# Fitting a nanobody to the GGDEF domain of CsrD

An arginine stands out on a helical face of the GGDEF domain of Escherichia coli CsrD, the RNase E specificity factor. It offers a binder both a positive charge to pair with and a long stem to lean against. Every structure and outcome described here comes from computer prediction rather than experiment.

Target sequence: THGIVMMIRLPDFNMLSDTWGHSQVEEQFFTLTNLLSTFMMRYPGALLARYHRSDFAALLPHRTLKEAESIAGQLIKAVDTLPNNKMLDRDDMIHIGICAWRSGQDTEQVMEHAESATRNAGLQGGNSWAIYDD

Starting nanobody: DVQLVESGGGLVQPGGSLRLSCAASGRTSSIEGMGWFRQAPGKEREFIGAIVLSLGRAYYAVSEKGRFTISRDNSKNTLYLQMNSLRPEDTAVYYCAASLEPFAVLFPDLVDYWGQGTLVTVSS

A model of the two together, with the target as the first chain:
């Protein structure tokens, strides 16, 4: 009755929309959604949902934080294959925040921890991940 | 029910070019992704790039961007890998891969069908 929550964020969505135009940003978002959905097929019992306008939440039951680091690294490697990174004059398309959860934890608190980790990932430059430390 | 046959491998000098082909046969209408991997002796199978058929877009490993090009002949169910500026470290067995889900071909454990491979040797 435990696992991992990953928040996956497309940083600066509104600013990217202003730079590229809405259709290109939405196409990239759709591509990322498809890639994420397929990626999650590798992990039985995983759930992926859109959490907010530019965020996705992935639930990975029965996984440890150590496993989540490997999973996040593999996801970033896959995202790095996507075209048009250089056209944005940016090297970051996603930031990943990782938080452990256990049965009975307040869902809102878990999501707050994942959000904090996501912001910390954004401080590292590039496509990146971070774990929430208590 | 899907068979993939690679061809076009061989010996090439450094700096040269080579074009690999992968002919798909059988129940090919269900294929949503096709791609290329390679495996050098003593190393793990390495993703090179893939095309997601419904999107018509190619996706490349960062290390291979710019030297390799993936294309497809829809009428022949044939995937191509054009390799330019070849180096000795490109020596490997090259594998064609196909998947029933669009992006699954990027992940070896989600690949549905593998070819038998074609050897490319880059040497003086």
């Amino acid at each position: 009755t435990h696992g991992i929550v990953m928040m996956i964020r497309l940083p600066d969505f509104n600013m990217l929309s202003d730079t590229w135009g809405h259709s290109q940003v939405e196409e990239q978002f759709f591509t990322l959604t498809n890639l994420l959905s397929t990626f999650m097929m590798r992990y039985p019992g995983a759930l992926l949902a859109r959490y907010h306008r530019s965020d996705f939440a992935a639930l990975l039951p029965h996984r440890t934080l150590k496993e989540a680091e490997s999973i996040a690294g593999q996801l970033i490697k896959a995202v790095d294959t996507l075209p048009n990174n250089k056209m944005l004059d940016r090297d970051d398309m996603i930031h990943i925040g990782i938080c452990a959860w256990r049965s009975g934890q307040d869902t809102e608190q878990v999501m707050e921890h994942a959000e904090s980790a996501t912001r910390n990932a954004g401080l590292q430059g590039g496509n990146s991940w971070a774990i929430y430390d208590d | 029910d899907v068979q993939l046959v690679e061809s076009g491998g061989g010996l090439v000098q450094p700096g040269g070019s080579l074009r690999l082909s992968c002919a798909a046969s059988g129940r090919t209408s269900s294929i949503e992704g096709m791609g290329w991997f390679r495996q050098a002796p003593g190393k793990e199978r390495e993703f090179i790039g893939a095309i997601v058929l419904s999107l018509g877009r190619a996706y490349y490993a960062v290390s291979e961007k710019g030297r390799f090009t993936i294309s497809r002949d829809n009428s022949k169910n044939t995937l191509y890998l054009q390799m330019n500026s070849l180096r000795p470290e490109d020596t490997a067995v090259y594998y064609c891969a196909a998947s029933l889900e669009p992006f699954a071909v990027l992940f070896p454990d989600l690949v549905d069908y593998w070819g038998q491979g074609t050897l490319v040797t880059v040497s003086s």

Numbering runs sequentially along each chain, with no antibody scheme applied. The arginine is target R42, initially met by F107, D109 and L110 of the binder's CDR3 loop. Each design modifies the incumbent, the best design so far.

## Design 1: R57S+F103W

Q: Is R57S+F103W predicted to leave the nanobody binding better or worse than the starting design?

A: Better. In CDR2, S57 gives up the arginine's salt bridge to target E27. In CDR3, W103 keeps the phenylalanine's contacts with target T31, N34, L35 and T38 and adds L82. The larger ring plausibly covers more of this surface, though neither replacement is tested alone. Both are carried forward.

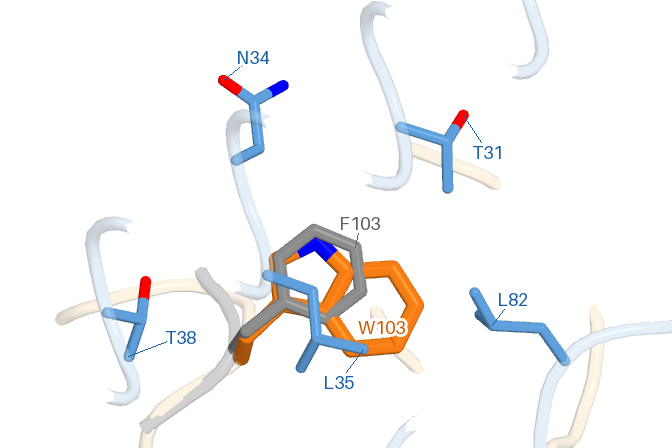
F103W beside target T31, N34, L35, T38 and L82, with the old side chain gray, the new one orange and target residues blue. Dashes in these pictures mark polar contacts in a single prediction; the text counts only contacts that most of the models share.

## Design 2: W103L+D109Q

Q: Briefly, what is the expected effect of W103L+D109Q on binding?

A: It is expected to diminish binding greatly. The incumbent's W103 spans target T31 to T38 and reaches L82, while D109 forms a salt bridge with target R42. With both ring and charge removed, the nanobody has no reliable placement. Either loss could be responsible, and the incumbent stays.

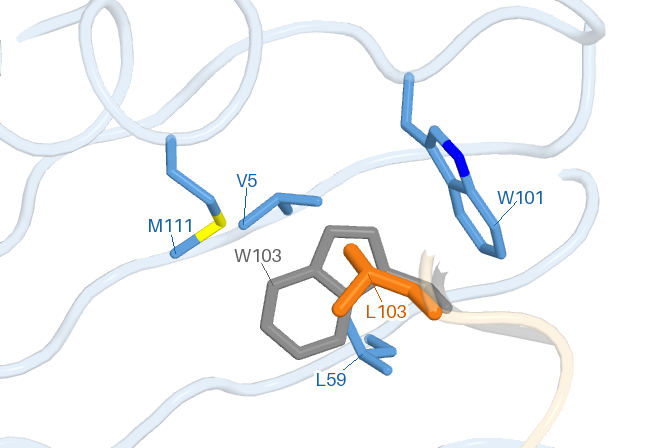
W103L, with the old binder laid onto the new pose, near target V5, L59, W101 and M111.

## Design 3: L53W+W103F

Q: Does the L53W+W103F variant gain or lose affinity?

A: Neither; predicted affinity is about unchanged. Position 53 in CDR2 makes no lasting target contact with either side chain. F103 retains target N34, L35, T38 and L82 but loses T31, and binder V62 leaves target D80. A smaller aromatic ring seems tolerable in this pairing, but neither replacement is kept.

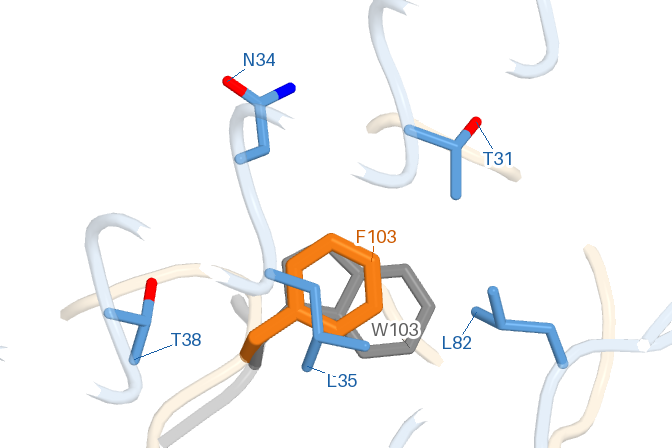
W103F among target T31, N34, L35, T38 and L82.

## Design 4: E101N

Q: Compared with the incumbent, does E101N gain or lose affinity, and why?

A: Neither; modelled affinity is roughly conserved. In CDR3, E101 rests against target M41, whereas the shorter, neutral asparagine hydrogen-bonds to target T38. The two interactions may be of similar worth. The incumbent stands.

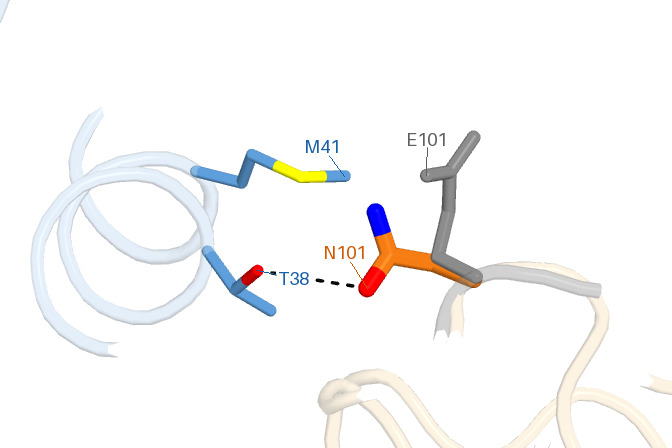
E101N with target T38 and M41.

## Design 5: V111Y

Q: Is the V111Y variant a weaker or stronger partner for the target?

A: Far weaker, the prediction suggests. V111 in CDR3 has no regular contact with the target, yet with tyrosine there the binding position becomes uncertain. The bulky ring might disturb the loop that presents its neighbours, although the contacts cannot establish this. Valine stays.

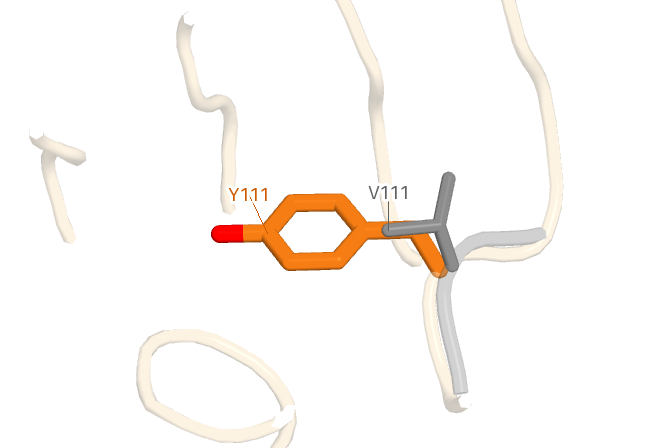
V111Y, with the old binder laid onto the new pose and no target residue close enough to draw.

## Design 6: V52I

Q: What is the predicted effect of V52I on binding?

A: Positive. Neither valine nor isoleucine at this CDR2 position consistently touches the target, so direct contacts do not explain the gain. The extra methylene group may improve packing within the nanobody. I52 joins the incumbent.

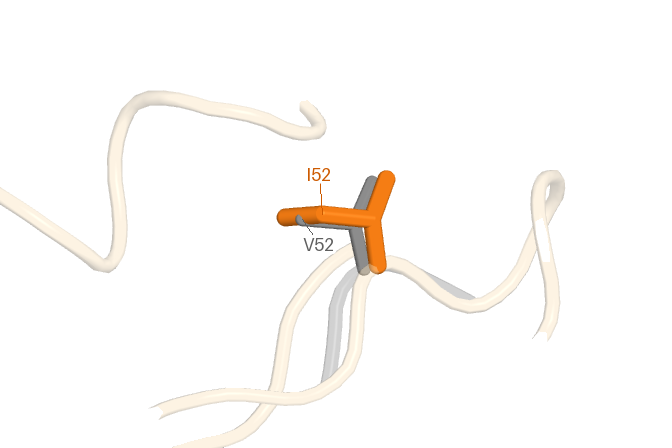
V52I, with no target residue near enough to show.

## Design 7: L100R+P108A

Q: Does L100R+P108A leave the nanobody binding better or worse than the incumbent?

A: Neither; computed binding looks about equal. Both CDR3 positions stay off the target before and after, which may be why a new charge and the loss of a rigid proline are tolerated. Elsewhere, binder E101 picks up target M41, while binder L106 and L110 lose target A78 and T38, respectively. The pair is not adopted.

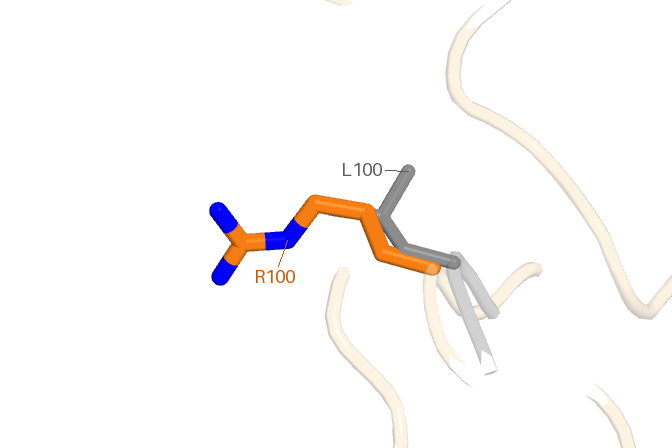
L100R, with no target residue within drawing range.

## Design 8: E101Q+W103F

Q: In short, how is E101Q+W103F expected to affect binding?

A: It is expected to diminish binding, though with some doubt. E101 has no stable target contact in this incumbent, and Q101 only grazes target M41. F103 loses the tryptophan's reach to target L82.

Binder L106 and L110 also lose target A78 and M41, respectively. In return, binder F47 meets target T81, and the backbones of binder Y60 and P102 hydrogen-bond to target T81 and T38, respectively. These gains apparently fall short of compensating, and the incumbent remains.

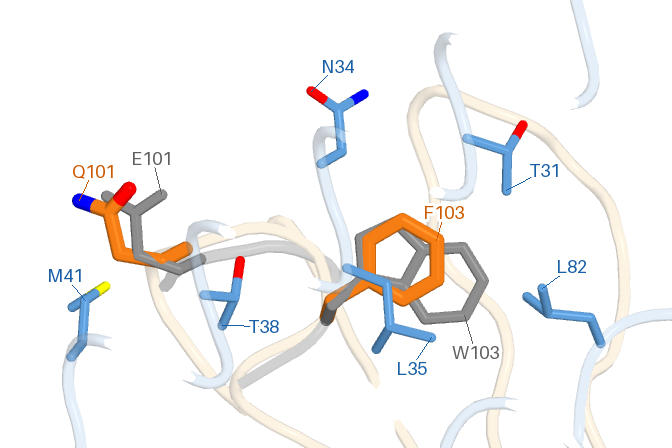
W103F and E101Q with target T31, N34, L35, T38, M41 and L82.

## Design 9: L53F+E101N

Q: Does the L53F+E101N variant gain or lose affinity?

A: It gains slightly in predicted affinity. N101 hydrogen-bonds to target T38, where the glutamate had no lasting partner, and F53, like the leucine, stays clear of the target. E101N alone is neutral in design 4, before I52 is present, so the hydrogen bond cannot simply take the credit. Both replacements are carried forward.

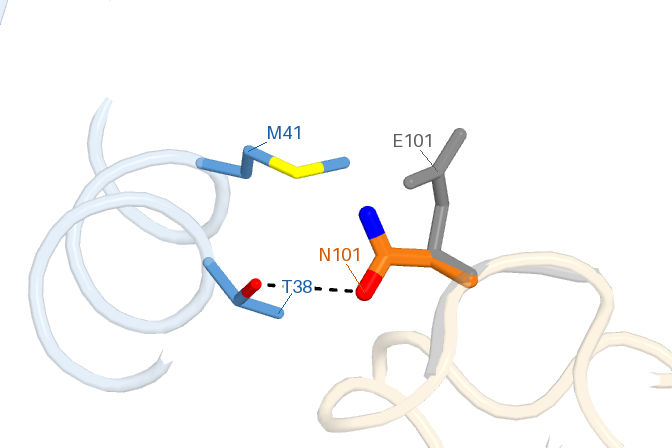
E101N beside target T38 and M41.

## Design 10: W103F+D109Q

Q: Does W103F+D109Q gain or lose affinity relative to the incumbent, and why?

A: It loses a great deal of predicted affinity, and no dependable bound arrangement emerges. The pair shrinks the ring lying against target L35 and L82 and removes the salt bridge to target R42. Glutamine can hydrogen-bond but cannot supply the opposite charge. The milder results with F103 in designs 3 and 8 cast suspicion on D109Q without isolating it. The incumbent holds.

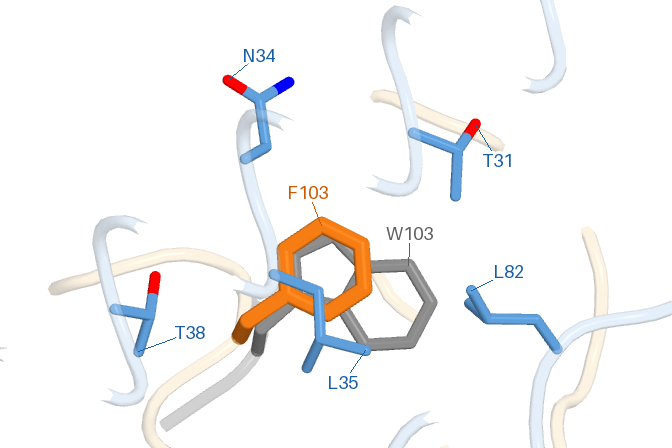
W103F with target T31, N34, L35, T38 and L82.

## Design 11: S29F+E32Q

Q: Does S29F+E32Q make a weaker or stronger partner?

A: Much weaker, as modelled. Neither CDR1 position engages the target before or after, but binder N101 loses its hydrogen bond to target T38 and binder L110 slips off the same residue. Added bulk or a lost charge in CDR1 may shift CDR3 indirectly. Neither replacement is kept.

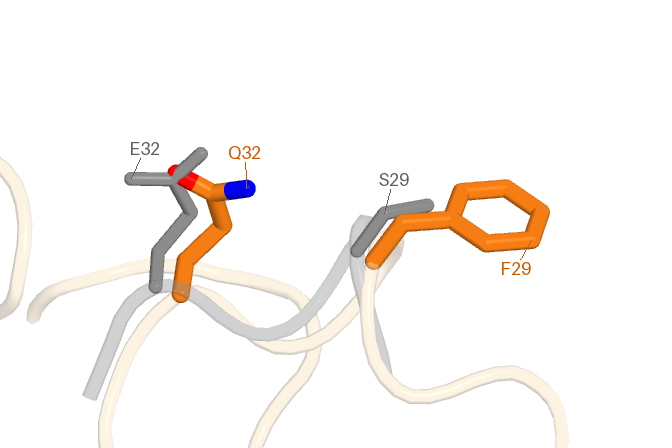
S29F and E32Q, with no target residue close enough to appear.

## Design 12: F107N+L110D

Q: What is the computed effect of F107N+L110D on binding?

A: Negative, and strongly so. The incumbent's F107 nestles among target L35, T38, F39, R42 and A78, while L110 lies against target T38, M41 and R42. The variant cannot be placed with confidence. Small polar side chains probably suit this largely nonpolar patch poorly, even though aspartate could in principle pair with the arginine. The incumbent is unchanged.

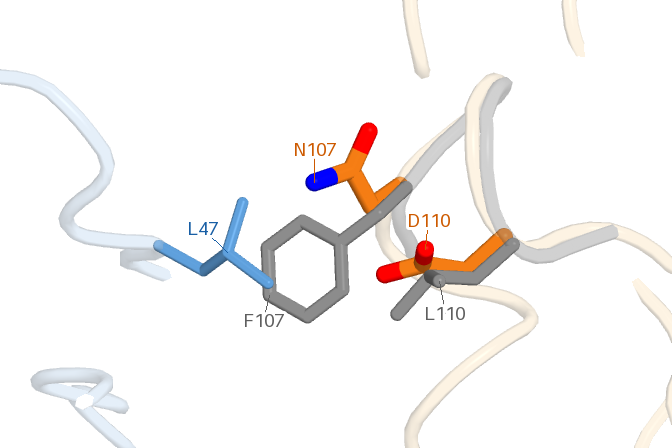
F107N and L110D, with the old binder laid onto the new pose, near target L47.

## Design 13: Y59S+L110T

Q: Does Y59S+L110T leave binding better or worse than the incumbent's?

A: Far worse, by prediction, with no trustworthy binding geometry. Y59 in CDR2 normally covers target T81, L82 and P83, where a helix gives way to a loop, and serine has no comparable surface. Threonine is shorter and more polar than the leucine that meets target T38, M41 and R42. Two parts of the interface may be weakened at once, and the pair is dropped.

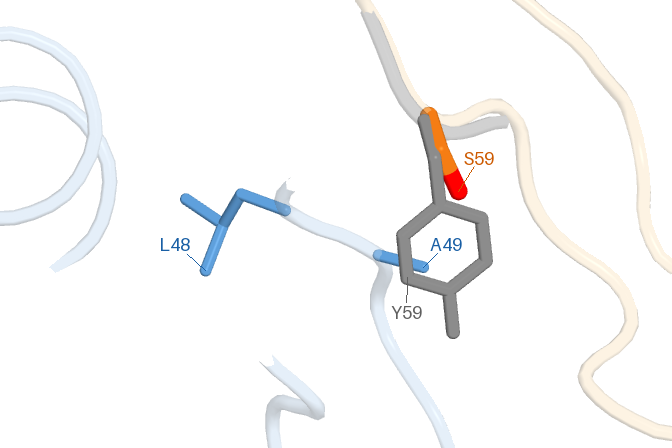
Y59S, with the old binder laid onto the new pose, near target L48 and A49.

## Design 14: N101S+F107V

Q: What effect on binding is expected from N101S+F107V?

A: Binding is expected to diminish sharply. The replacements shorten the side chain that hydrogen-bonds to target T38 and remove the ring seated by target L35, F39 and A78. The resulting complex is too uncertain to assign contacts. Valine is still hydrophobic, so size and shape may matter at 107, although N101S could share the blame. The incumbent stays.

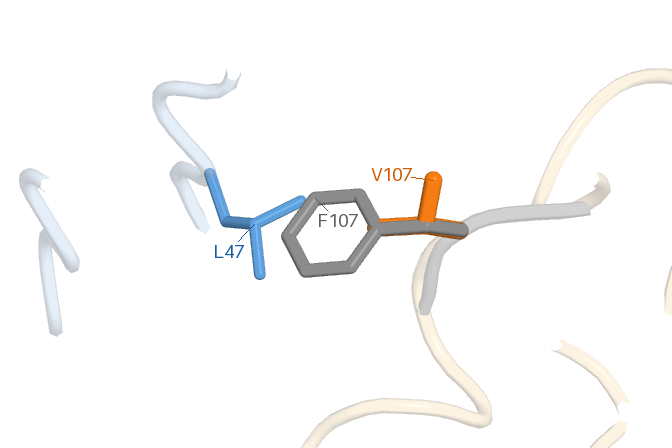
F107V, with the old binder laid onto the new pose, near target L47.

## Design 15: W103L

Q: Does the W103L variant gain or lose affinity?

A: It loses heavily in modelled affinity. Leucine still meets target N34, L35 and T38 but no longer reaches T31 or L82. Binder N101 also loses its hydrogen bond to target T38, while binder S57 gains contact with target P83. This replacement isolates position 103 and suggests that the patch calls for a broad ring, beyond mere hydrophobicity. Tryptophan is retained.

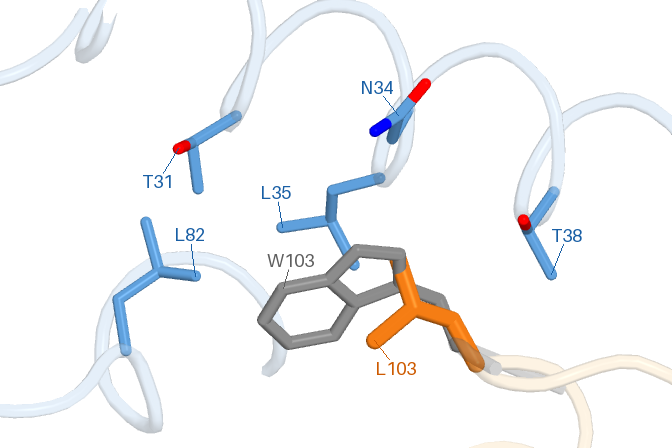
W103L among target T31, N34, L35, T38 and L82.

## Design 16: Y59K+L110Y

Q: Against the incumbent, does Y59K+L110Y gain or lose affinity, and why?

A: Its predicted affinity falls steeply, and it finds no convincing seat on the target. A flexible, charged lysine replaces the ring lying over target T81, L82 and P83. Tyrosine may crowd the space that leucine fills beside target T38, M41 and R42. Their effects cannot be separated, and neither is adopted.

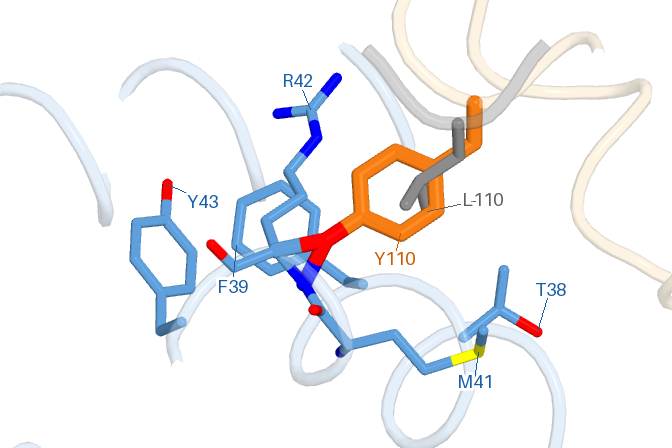
L110Y with target T38, F39, M41, R42 and Y43.

## Design 17: A104S+D109Y

Q: Is the A104S+D109Y variant a weaker or stronger partner?

A: Far weaker, it appears from the prediction. In the incumbent's CDR3, A104 only brushes target T38, whereas D109 pairs with target R42. The variant's position is unresolved. Trading the carboxylate for a large neutral ring is the likelier cause, though serine may contribute. The incumbent stands.

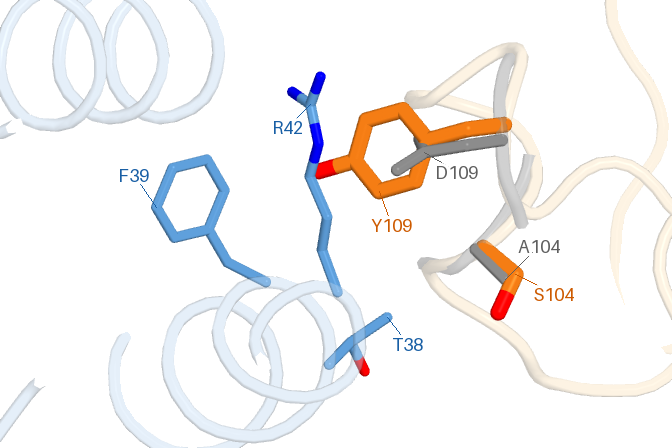
D109Y and A104S with target T38, F39 and R42.

## Design 18: F53L+W103F

Q: What is the predicted effect of F53L+W103F?

A: Negative. Both positions return to their starting residues. Position 53 remains out of contact, F103 loses target L82, and binder L110 loses target T38. Reduced coverage by the smaller ring is a plausible reason, but the near tie with W53+F103 in design 3 suggests that the surrounding sequence matters too. F53 and W103 stay.

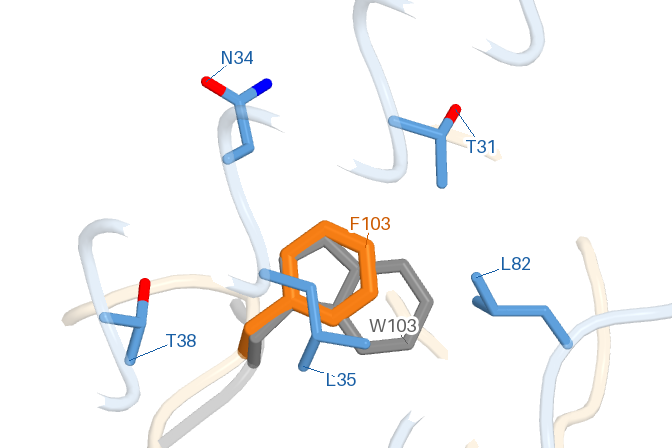
W103F beside target T31, N34, L35, T38 and L82.

## Design 19: N101R+W103F

Q: Does N101R+W103F leave the nanobody binding better or worse than the incumbent?

A: Worse, as computed. R101 trades the hydrogen bond to target T38 for contact with target M41, which binder L110 loses. F103 touches all the same residues as the tryptophan, so losing target L82 cannot be the explanation here. The missing hydrogen bond or the smaller ring area may contribute. Neither replacement is kept.

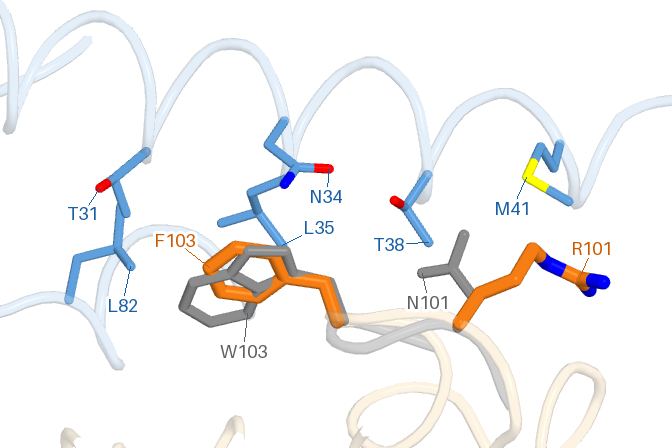
W103F and N101R with target T31, N34, L35, T38, M41 and L82.

## The resulting nanobody: V52I+L53F+R57S+E101N+F103W

The best overall is design 9, which is predicted to bind far better than the starting nanobody.

Final sequence: DVQLVESGGGLVQPGGSLRLSCAASGRTSSIEGMGWFRQAPGKEREFIGAIIFSLGSAYYAVSEKGRFTISRDNSKNTLYLQMNSLRPEDTAVYYCAASLNPWAVLFPDLVDYWGQGTLVTVSS

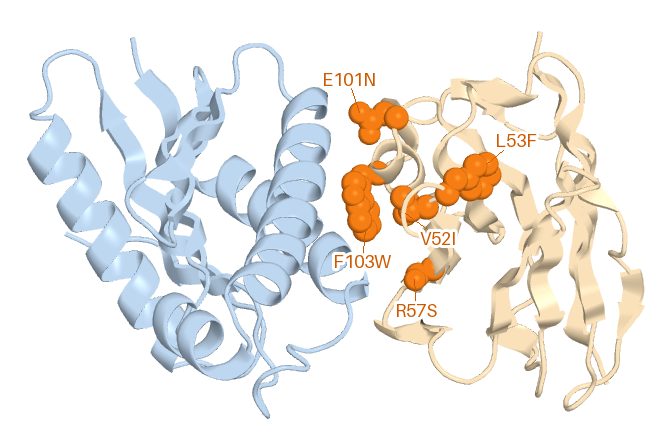
The whole final complex, with the target pale blue, the binder pale orange and side chains that differ from the start as orange spheres.

## What this target wants from a binder

The predictions favor a CDR3 that lays large hydrophobic side chains across the target's helices. The clearest preference is for tryptophan at binder 103, covering target T31, N34, L35, T38 and L82. Leucine there fares far worse, and no design restoring phenylalanine beats its incumbent.

Evidence from paired replacements also favors phenylalanine at 107 against target L35, F39 and A78, aspartate at 109 opposite target R42, leucine at 110 beside target T38, M41 and R42, and tyrosine at 59 over target T81, L82 and P83. Asparagine at 101 supplies a hydrogen bond to target T38, with no clear benefit on its own.

Several binder residues that are never varied complete the modelled interface. L106 meets target A78, framework F47 and V62 meet target T81 and D80, respectively, and framework K65 hydrogen-bonds to the backbone of target D80.

Away from the interface, the predictions favor isoleucine at binder 52 and disfavor V111Y and S29F+E32Q, so a residue without target contacts is not necessarily free to change. At the interface, they weigh against designs that remove the rings at 59, 103 or 107, give up the negative charge at 109, or put a polar or bulkier side chain at 110.